Nanobody mutations against a bacterial helix-turn-helix regulator

A histidine on a loop, among charged and hydrophobic side chains from the neighbouring helices, marks this site on a helix-turn-helix transcriptional regulator from Lactobacillaceae. The binder is a 118-residue nanobody, numbered sequentially along its chain. All structures and binding outcomes here are computational estimates, and none has been measured.

Target sequence: MGISEKIKQCRKQKNLTQKDLADELHLSRKTISGWENGRGYPDIKSITQLSDIFGISVDDLLRDDNLLEHYADQDKRSLLANKIAQLHII

Starting nanobody: QVKLEESGGGLVQAGGSLRLSCAASGSTSSIFAMGWFRQAPGKEREFVADILWRDDTTYYADSVKGRFTIYRDNYKNTVYLQMNSLKPEDTAVYYCNAFLTPDAQRYWGQGTQVTVSS

Computed backbone of the complex, before any changes:
């Protein structure tokens, strides 16, 4: 999972609109939409602010992995995405 | 969670000045930023200015740069917005705002009316 999908996924999980996130980063909503659709890449300052806002490490934000599966492993009491087949039973 | 108490709004003639205050209480250690948004009748709420808690970096909307100054009292969890050279287009309800992390929760004051007469 690339950074575009991670930003979108984390934003939605925090119940933030693109405008909400843009306001907190002092950027345009178009910039956020661009990041989420693979048009542009956050600068280093934005990456550190995204880390603070989403409550995840810069490393987790940048690496190419599945955040949804990663979060499911960390929260054993959560039933969110894991209610189907054995993949979603956790 | 935080409670925001704001003051300082009112009626002022164009070219005049006002200072808004916002005091935060409660779980203030989680504050990422505090600042001000405003909403004029029939318009969407817009960002005015804020200050980041980590390093006191300030940001301003283009429409207020050079006229408004945001600053804080580090010991009182209070943010101030000094508004100079006020214009009729600055007329709006001004809302104090705090953004807390990592829960990504936004808190609002009740709003204070600023009216700039020509």
């Amino acid at each position: 999972m690339g950074i575009s999908e991670k930003i979108k996924q984390c934003r939605k999980q925090k119940n933030l609109t693109q405008k909400d996130l843009a306001d907190e980063l002092h950027l345009s909503r178009k910039t956020i939409s661009g990041w989420e659709n693979g048009r542009g890449y956050p600068d280093i300052k934005s990456i550190t602010q995204l880390s603070d806002i989403f409550g995840i490490s810069v490393d987790d934000l940048l690496r190419d992995d599945n955040l949804l599966e990663h979060y499911a492993d960390q929260d054993k009491r959560s039933l969110l995405a894991n209610k189907i087949a054995q993949l979603h039973i956790i | 969670q935080v409670k925001l108490e704001e003051s300082g709004g009112g009626l002022v003639q164009a070219g005049g000045s006002l200072r808004l205050s916002c005091a935060a209480s409660g779980s203030t250690s989680s504050i990422f930023a505090m600042g001000w948004f405003r909403q004029a009748p029939g318009k969407e709420r817009e960002f005015v200015a804020d200050i980041l808690w980590r390093d006191d970096t300030t940001y301003y909307a283009d429409s207020v740069k050079g006229r408004f100054t945001i600053y804080r009292d580090n010991y009182k969890n209070t943010v101030y917005l000094q508004m100079n050279s006020l214009k009729p287009e600055d007329t709006a309800v001004y809302y104090c705002n705090a953004f807390l992390t990592p829960d990504a929760q936004r808190y609002w004051g009740q709003g204070t009316q600023v009216t700039v007469s020509s």

In the starting model, the binder's Phe47, Asp50 and Tyr59 gather around that histidine, target His26, while its Phe32, Phe99 and Thr101 meet target Ile53. Each trial mutates the incumbent, the best design so far, and is compared with it.

Trial 1. Would I regret ordering Phe99 to Val with Thr101 to Tyr, both in CDR3? Result: Probably; predicted binding gets worse, and both are dropped. Phe99 lies against target Leu16, Glu24 and Ile53, and Thr101 against target Asp52 and Ile53. The variant cannot be placed reliably. Valine may be too short or tyrosine too bulky, but their effects are not separated.

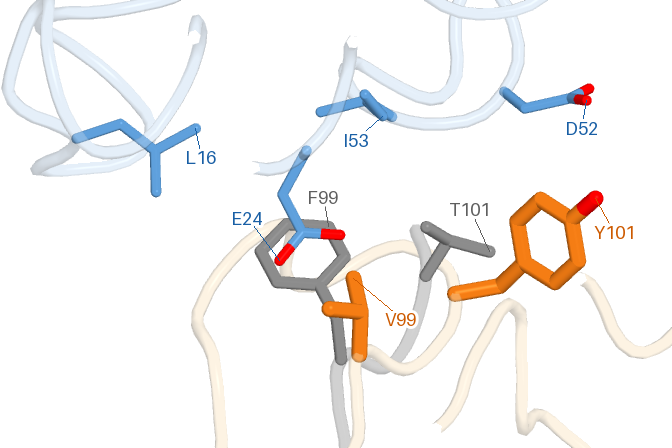
Thr101 to Tyr and Phe99 to Val on the earlier pose near target Leu16, Glu24, Asp52 and Ile53, with old side chains gray, new ones orange and target residues blue. Throughout, dashed lines are the polar contacts of just the one model drawn; the text counts only contacts that most of the models share.

Trial 2. Is Phe32 to Tyr in CDR1, with Asp50 to Tyr in CDR2, bad news for binding? Result: Yes, the prediction is worse, and the incumbent stays. Phe32 rests on target Gln49, Asp52 and Ile53, while Asp50 hydrogen-bonds to target His26. No dependable pose emerges. An added hydroxyl at 32 or a large ring at 50 could disturb either fit.

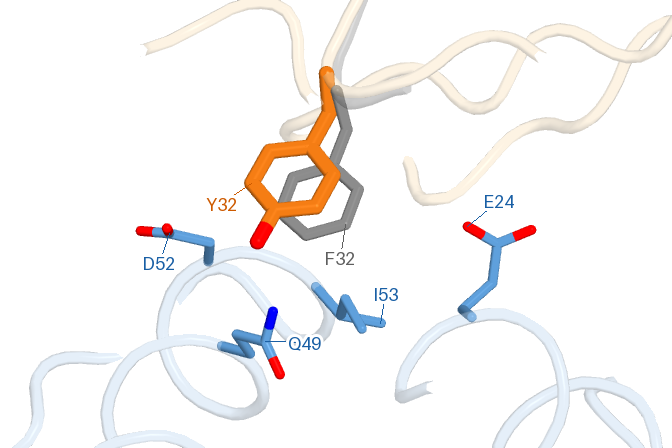
Phe32 to Tyr on the earlier pose, beside target Glu24, Gln49, Asp52 and Ile53.

Trial 3. Is Tyr59 to Gln in CDR2, with Phe99 to Arg, predicted to strengthen or weaken binding? Result: To weaken it, so neither is kept. Tyr59 leans on target His26 and hydrogen-bonds to target Lys45. The mutations trade aromatic rings for flexible polar chains, which may explain why the variant's position is uncertain.

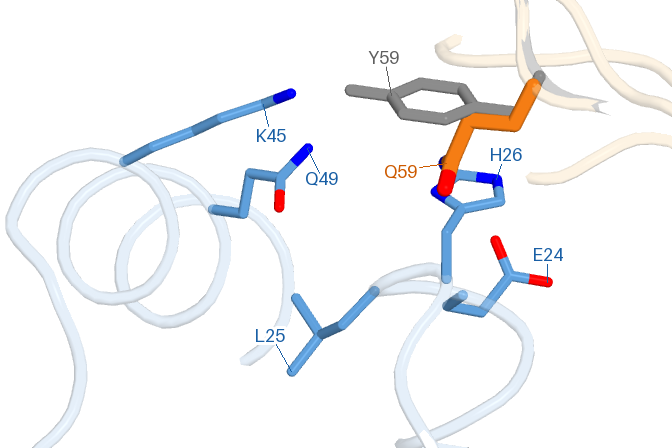
Tyr59 to Gln on the earlier pose, near target His26, Lys45 and Gln49.

Trial 4. What does Asp103 to Tyr with Arg106 to Asn, both in CDR3, do to affinity? Result: It lowers predicted affinity, and the pair is discarded. Asp103 only grazes target Lys14, but Arg106 forms a salt bridge with target Glu24 and a hydrogen bond to the backbone of target Asp20. The variant has no reliable placement; short, neutral asparagine probably cannot replace arginine at this acidic patch.

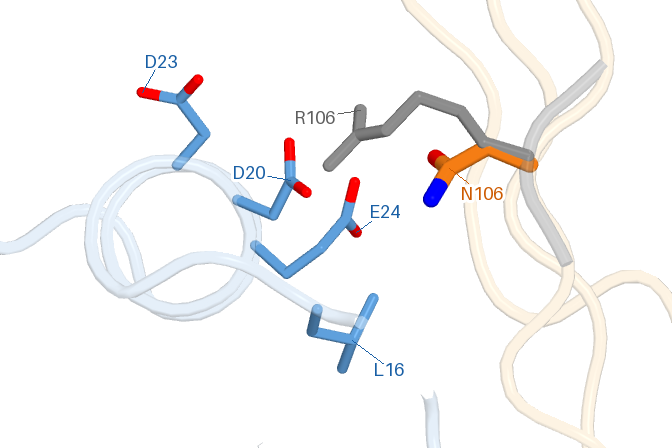
Arg106 to Asn on the earlier pose, near target Asp20, Asp23 and Glu24.

Trial 5. Is Thr101 to Trp enhancing, neutral or detrimental for affinity? Result: Detrimental, by the prediction, so threonine stays. Its small side chain sits against target Asp52 and Ile53, and this mutation alone leaves the pose in doubt. Together with the earlier tyrosine variant, that suggests little room for a large ring.

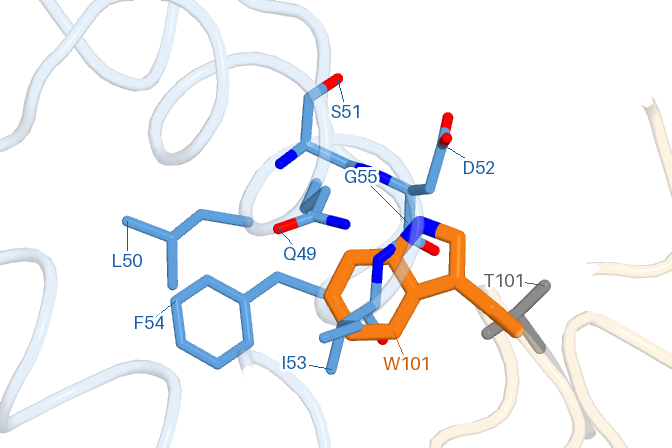
Thr101 to Trp on the earlier pose, beside the target stretch from Gln49 to Gly55.

Trial 6. If Leu52 in CDR2 becomes Met, does binding suffer? Result: No, predicted binding improves, and this becomes the incumbent. Both side chains merely brush target His26 and Gln49, so local contacts do not explain the gain. Elsewhere, binder Arg106 acquires a salt bridge with target Asp20, perhaps through a subtle adjustment of the fit.

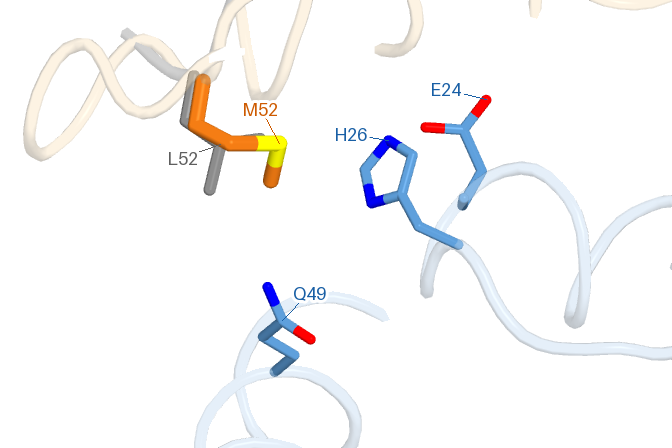
Leu52 to Met, near target Glu24, His26 and Gln49.

Trial 7. Would I regret ordering Asp50 to Tyr with Phe99 to Tyr? Result: Very likely; predicted binding is far worse, and both are rejected. The pair removes the carboxylate that bonds to target His26 and adds a hydroxyl to the ring beside target Leu16 and Ile53. The model finds no convincing arrangement, and either mutation could be responsible.

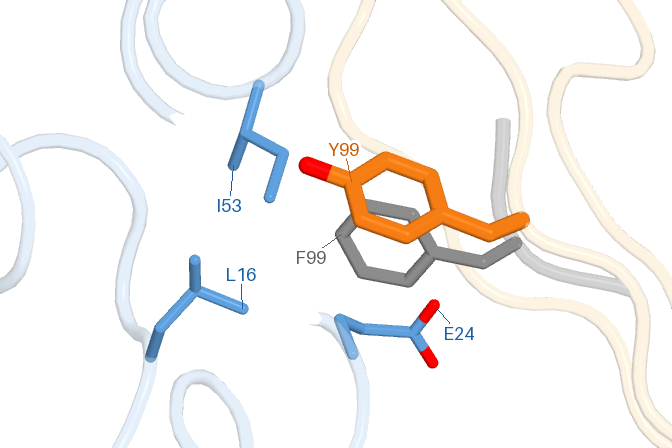
Phe99 to Tyr on the earlier pose, with target Leu16, Glu24 and Ile53.

Trial 8. Is Tyr59 to Arg, with Gln105 to Lys in CDR3, bad news for binding? Result: No, the prediction is better, and both carry forward. Arg59 still lies along target His26 and now hydrogen-bonds to it instead of target Lys45. Neither residue at 105 makes lasting contact. Binder Met52 settles against target Gln49, and binder Asp50 no longer sits close to the like charge of target Glu24, though binder Phe37 and Phe99 lose touch with target Asp23 and Leu16, respectively. Eased repulsion may help, but neither mutation can be credited alone.

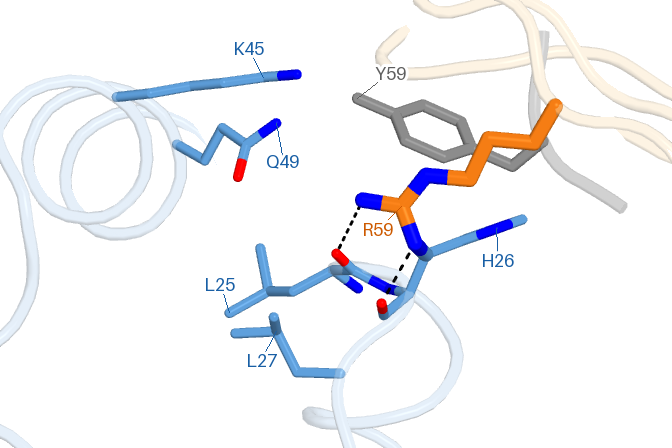
Tyr59 to Arg, near target His26, Lys45 and Gln49.

Trial 9. Is Met52 to Leu with Phe99 to Tyr predicted to strengthen or weaken binding? Result: To weaken it greatly, so the incumbent stands. Met52 touches target Gln49, and Phe99 touches target Glu24 and Ile53; the variant's contacts cannot be trusted. Because the starting design holds a pose with Leu52, suspicion falls on the tyrosine, whose hydroxyl may be awkward to bury.

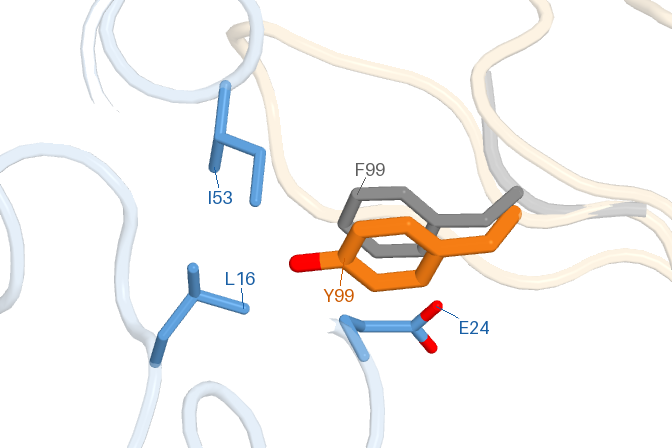
Phe99 to Tyr overlaid on the earlier pose, among target Leu16, Glu24 and Ile53.

Trial 10. What does Ala33 to Ser in CDR1, with Thr57 to Asp in CDR2, do to affinity? Result: It raises predicted affinity, giving a new incumbent. Ala33 has no consistent contact, whereas serine hydrogen-bonds to target Glu24. Thr57 only skims target Lys45, whereas aspartate forms a salt bridge with it and hydrogen-bonds to target His26. Both supply plausible polar partners, and their shares of the gain are unknown.

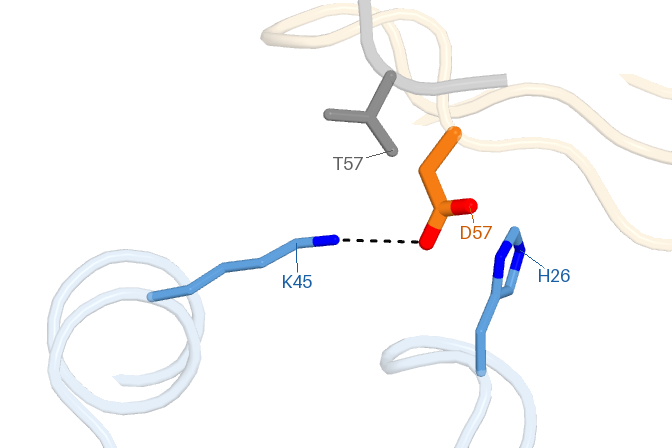
Thr57 to Asp, with target His26 and Lys45.

Trial 11. Is Pro102 to Leu with Asp103 to Tyr, both in CDR3, enhancing, neutral or detrimental? Result: Strongly detrimental to predicted affinity, and neither is retained. The backbone of Pro102 hydrogen-bonds to target Lys14, but Leu102 makes no stable contact, and the pose shifts. Tyr103, like the aspartate, scarcely reaches that lysine. Proline's rigidity may hold the loop in shape for this bond.

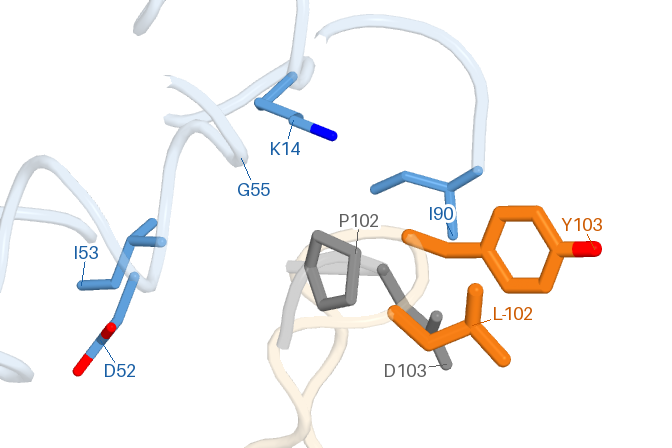
Pro102 to Leu and Asp103 to Tyr, near target Lys14, Asp52, Ile53 and Gly55.

Trial 12. If Phe32 becomes Leu and Arg106 becomes Asn, does binding suffer? Result: Yes, predicted binding suffers badly, and both are dropped. Phe32 now spans target Glu24, Gln49, Asp52 and Ile53, while Arg106 pairs with target Glu24. No secure pose remains. Leucine offers less flat surface and asparagine no charge, so both losses may matter.

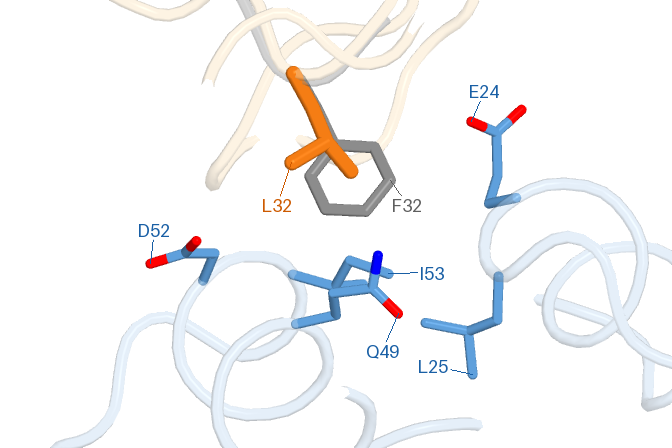
Phe32 to Leu, near target Glu24, Gln49, Asp52 and Ile53.

Trial 13. Would I regret ordering Asp55 to Leu in CDR2 with Phe99 to Arg? Result: Very likely; predicted binding falls sharply, and the incumbent remains. Asp55 makes a salt bridge with target Lys45, which leucine cannot do. Phe99 again contacts target Leu16 as well as Glu24 and Ile53. The variant's placement is doubtful, suggesting that the nearby target acids do not make up for these losses by attracting arginine.

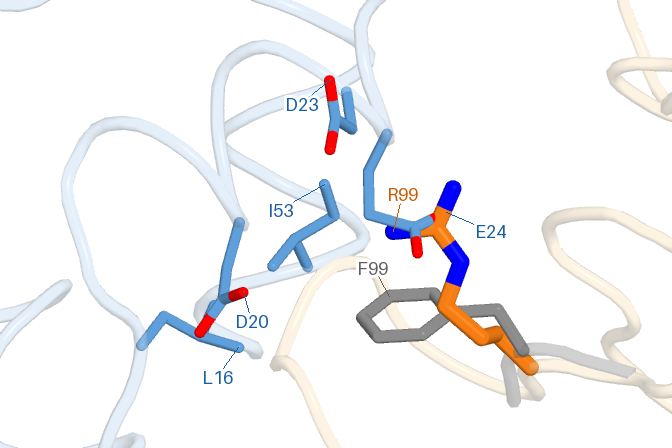
Phe99 to Arg on the earlier pose, near target Leu16, Asp20, Glu24 and Ile53.

Trial 14. Is Arg59 to Ser with Phe99 to Gln bad news for binding? Result: Yes, very bad in the prediction, so neither is adopted. In the incumbent, Arg59 lies against target His26 and Asp23, forming a salt bridge with the latter and a hydrogen bond to its backbone. The variant yields no trustworthy pose. Serine probably lacks the reach, and glutamine is a polar substitute for the ring at 99.

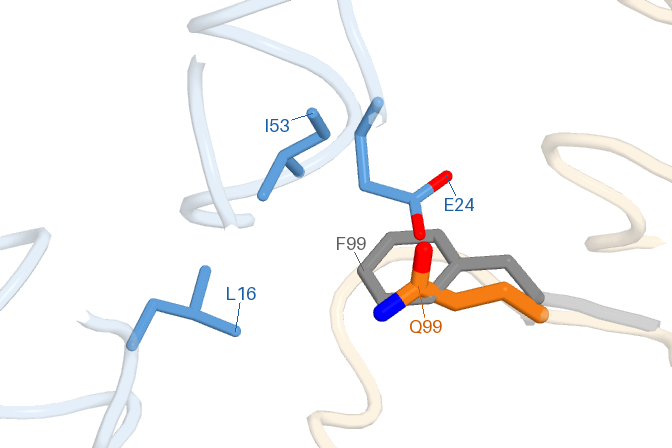
Phe99 to Gln on the earlier pose, with target Leu16, Glu24 and Ile53.

Trial 15. Is Asp50 to Thr predicted to strengthen or weaken binding? Result: To weaken it, so aspartate stays. Threonine still rests against target His26 but loses the hydrogen bond to it. As this is the only mutation, it suggests that the position needs a well-placed hydrogen-bond partner as well as a snug fit.

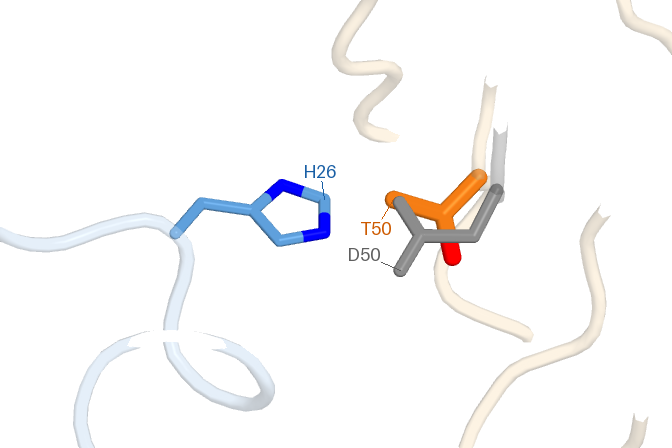
Asp50 to Thr, beside target His26.

Trial 16. What does Phe99 to Asp do to affinity? Result: It lowers predicted affinity greatly, and phenylalanine is kept. This mutation alone is enough to leave the binder without a credible pose. Aspartate likely gives up hydrophobic contact with target Leu16 and Ile53 while bringing a negative charge close to target Glu24.

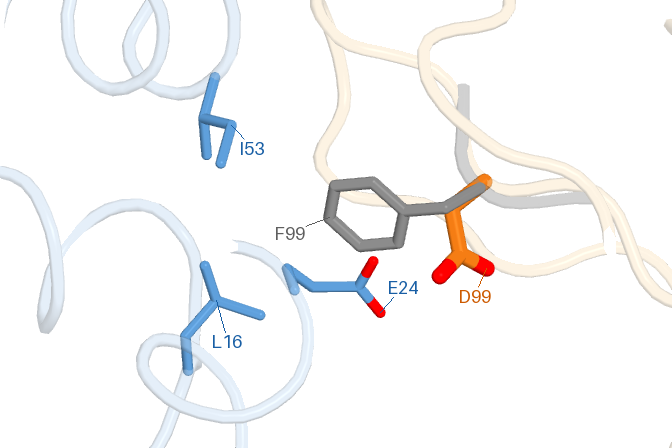
Phe99 to Asp on the earlier pose, with target Leu16, Glu24 and Ile53.

Trial 17. Is Ser33 to Gly with Arg59 to Tyr enhancing, neutral or detrimental? Result: Enhancing, as predicted, and the pair joins the incumbent. Glycine gives up serine's hydrogen bond to target Glu24. Tyrosine loses arginine's links to target Asp23, stays against target His26 and restores the hydrogen bond to target Lys45. Binder Phe47 gains contact with target His26, while binder Met52 draws away from target Leu25, His26 and Gln49. The contacts do not clearly explain the gain; since trial 8 improves with the opposite swap at 59, the preference may depend on the accompanying mutations.

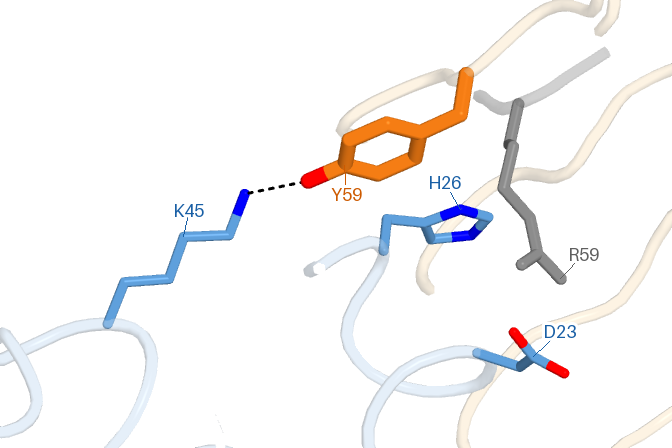
Arg59 to Tyr, with target Asp23, His26 and Lys45.

Trial 18. If Tyr59 becomes Phe and Phe99 becomes Asn, does binding suffer? Result: Yes, predicted binding is much worse, and both are set aside. Phe59 lacks the hydroxyl that bonds to target Lys45, and Asn99 lacks the ring that covers target Glu24 and Ile53. The pose is unresolved. Every variant altered at 99 fares worse, so this says little about the hydroxyl itself.

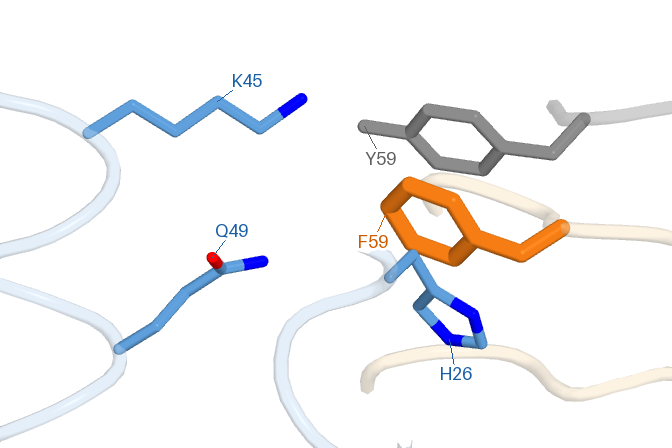
Tyr59 to Phe, near target His26, Lys45 and Gln49.

Trial 19. Would I regret ordering Phe32 to Lys with Arg54 to Asp in CDR2? Result: Very likely; predicted binding drops steeply, and the incumbent is unchanged. Lysine puts a charge where a ring meets target Ile53 and its neighbours. Aspartate would turn the salt bridge between Arg54 and target Asp52 into a meeting of like charges. Either could explain why no firm pose is found.

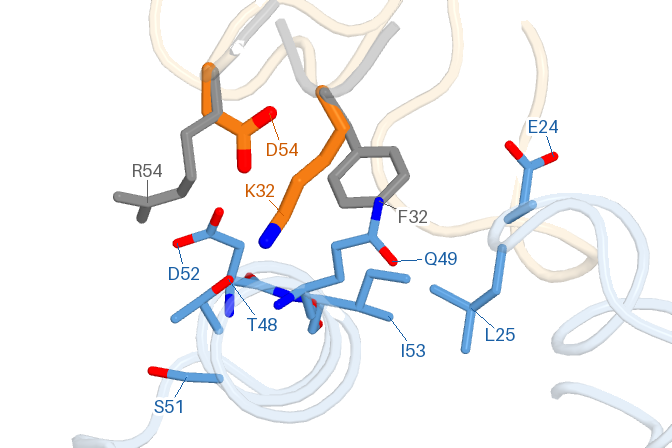
Phe32 to Lys and Arg54 to Asp on the earlier pose, near target Glu24, Gln49, Asp52 and Ile53.

The best design overall comes from trial 17. Relative to the start, it carries Ala33 to Gly, Leu52 to Met, Thr57 to Asp and Gln105 to Lys. Its predicted binding is far better, and its interface is modelled with confidence.

Final nanobody: QVKLEESGGGLVQAGGSLRLSCAASGSTSSIFGMGWFRQAPGKEREFVADIMWRDDDTYYADSVKGRFTIYRDNYKNTVYLQMNSLKPEDTAVYYCNAFLTPDAKRYWGQGTQVTVSS

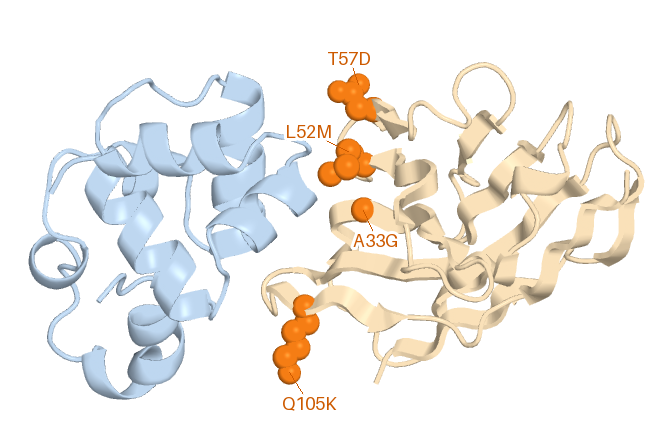
The final complex, target pale blue and binder pale orange, with side chains that differ from the start as orange spheres.

What does this target want from a binder? The predictions favor phenylalanines at binder positions 32 and 99 over target Ile53 and Glu24, with a small threonine at 101 alongside. Around target His26 they favor binder Phe47, a hydrogen-bonding Asp50 and a large side chain at 59, either tyrosine or arginine depending on context.

They also favor matching the surrounding charges: binder Asp55 and Asp57 with target Lys45, binder Arg54 with target Asp52, and binder Arg106 with target Glu24. Near target Lys14, the favored loop keeps Pro102 for its backbone hydrogen bond and Ala104 for close contact.

The clearest things to avoid, each tested alone, are aspartate at binder position 99, tryptophan at 101 and threonine at 50. Replacing the binder's Phe32, Pro102 or salt-bridging residues at 54, 55 and 106 also looks unfavorable, though that evidence comes only from paired mutations.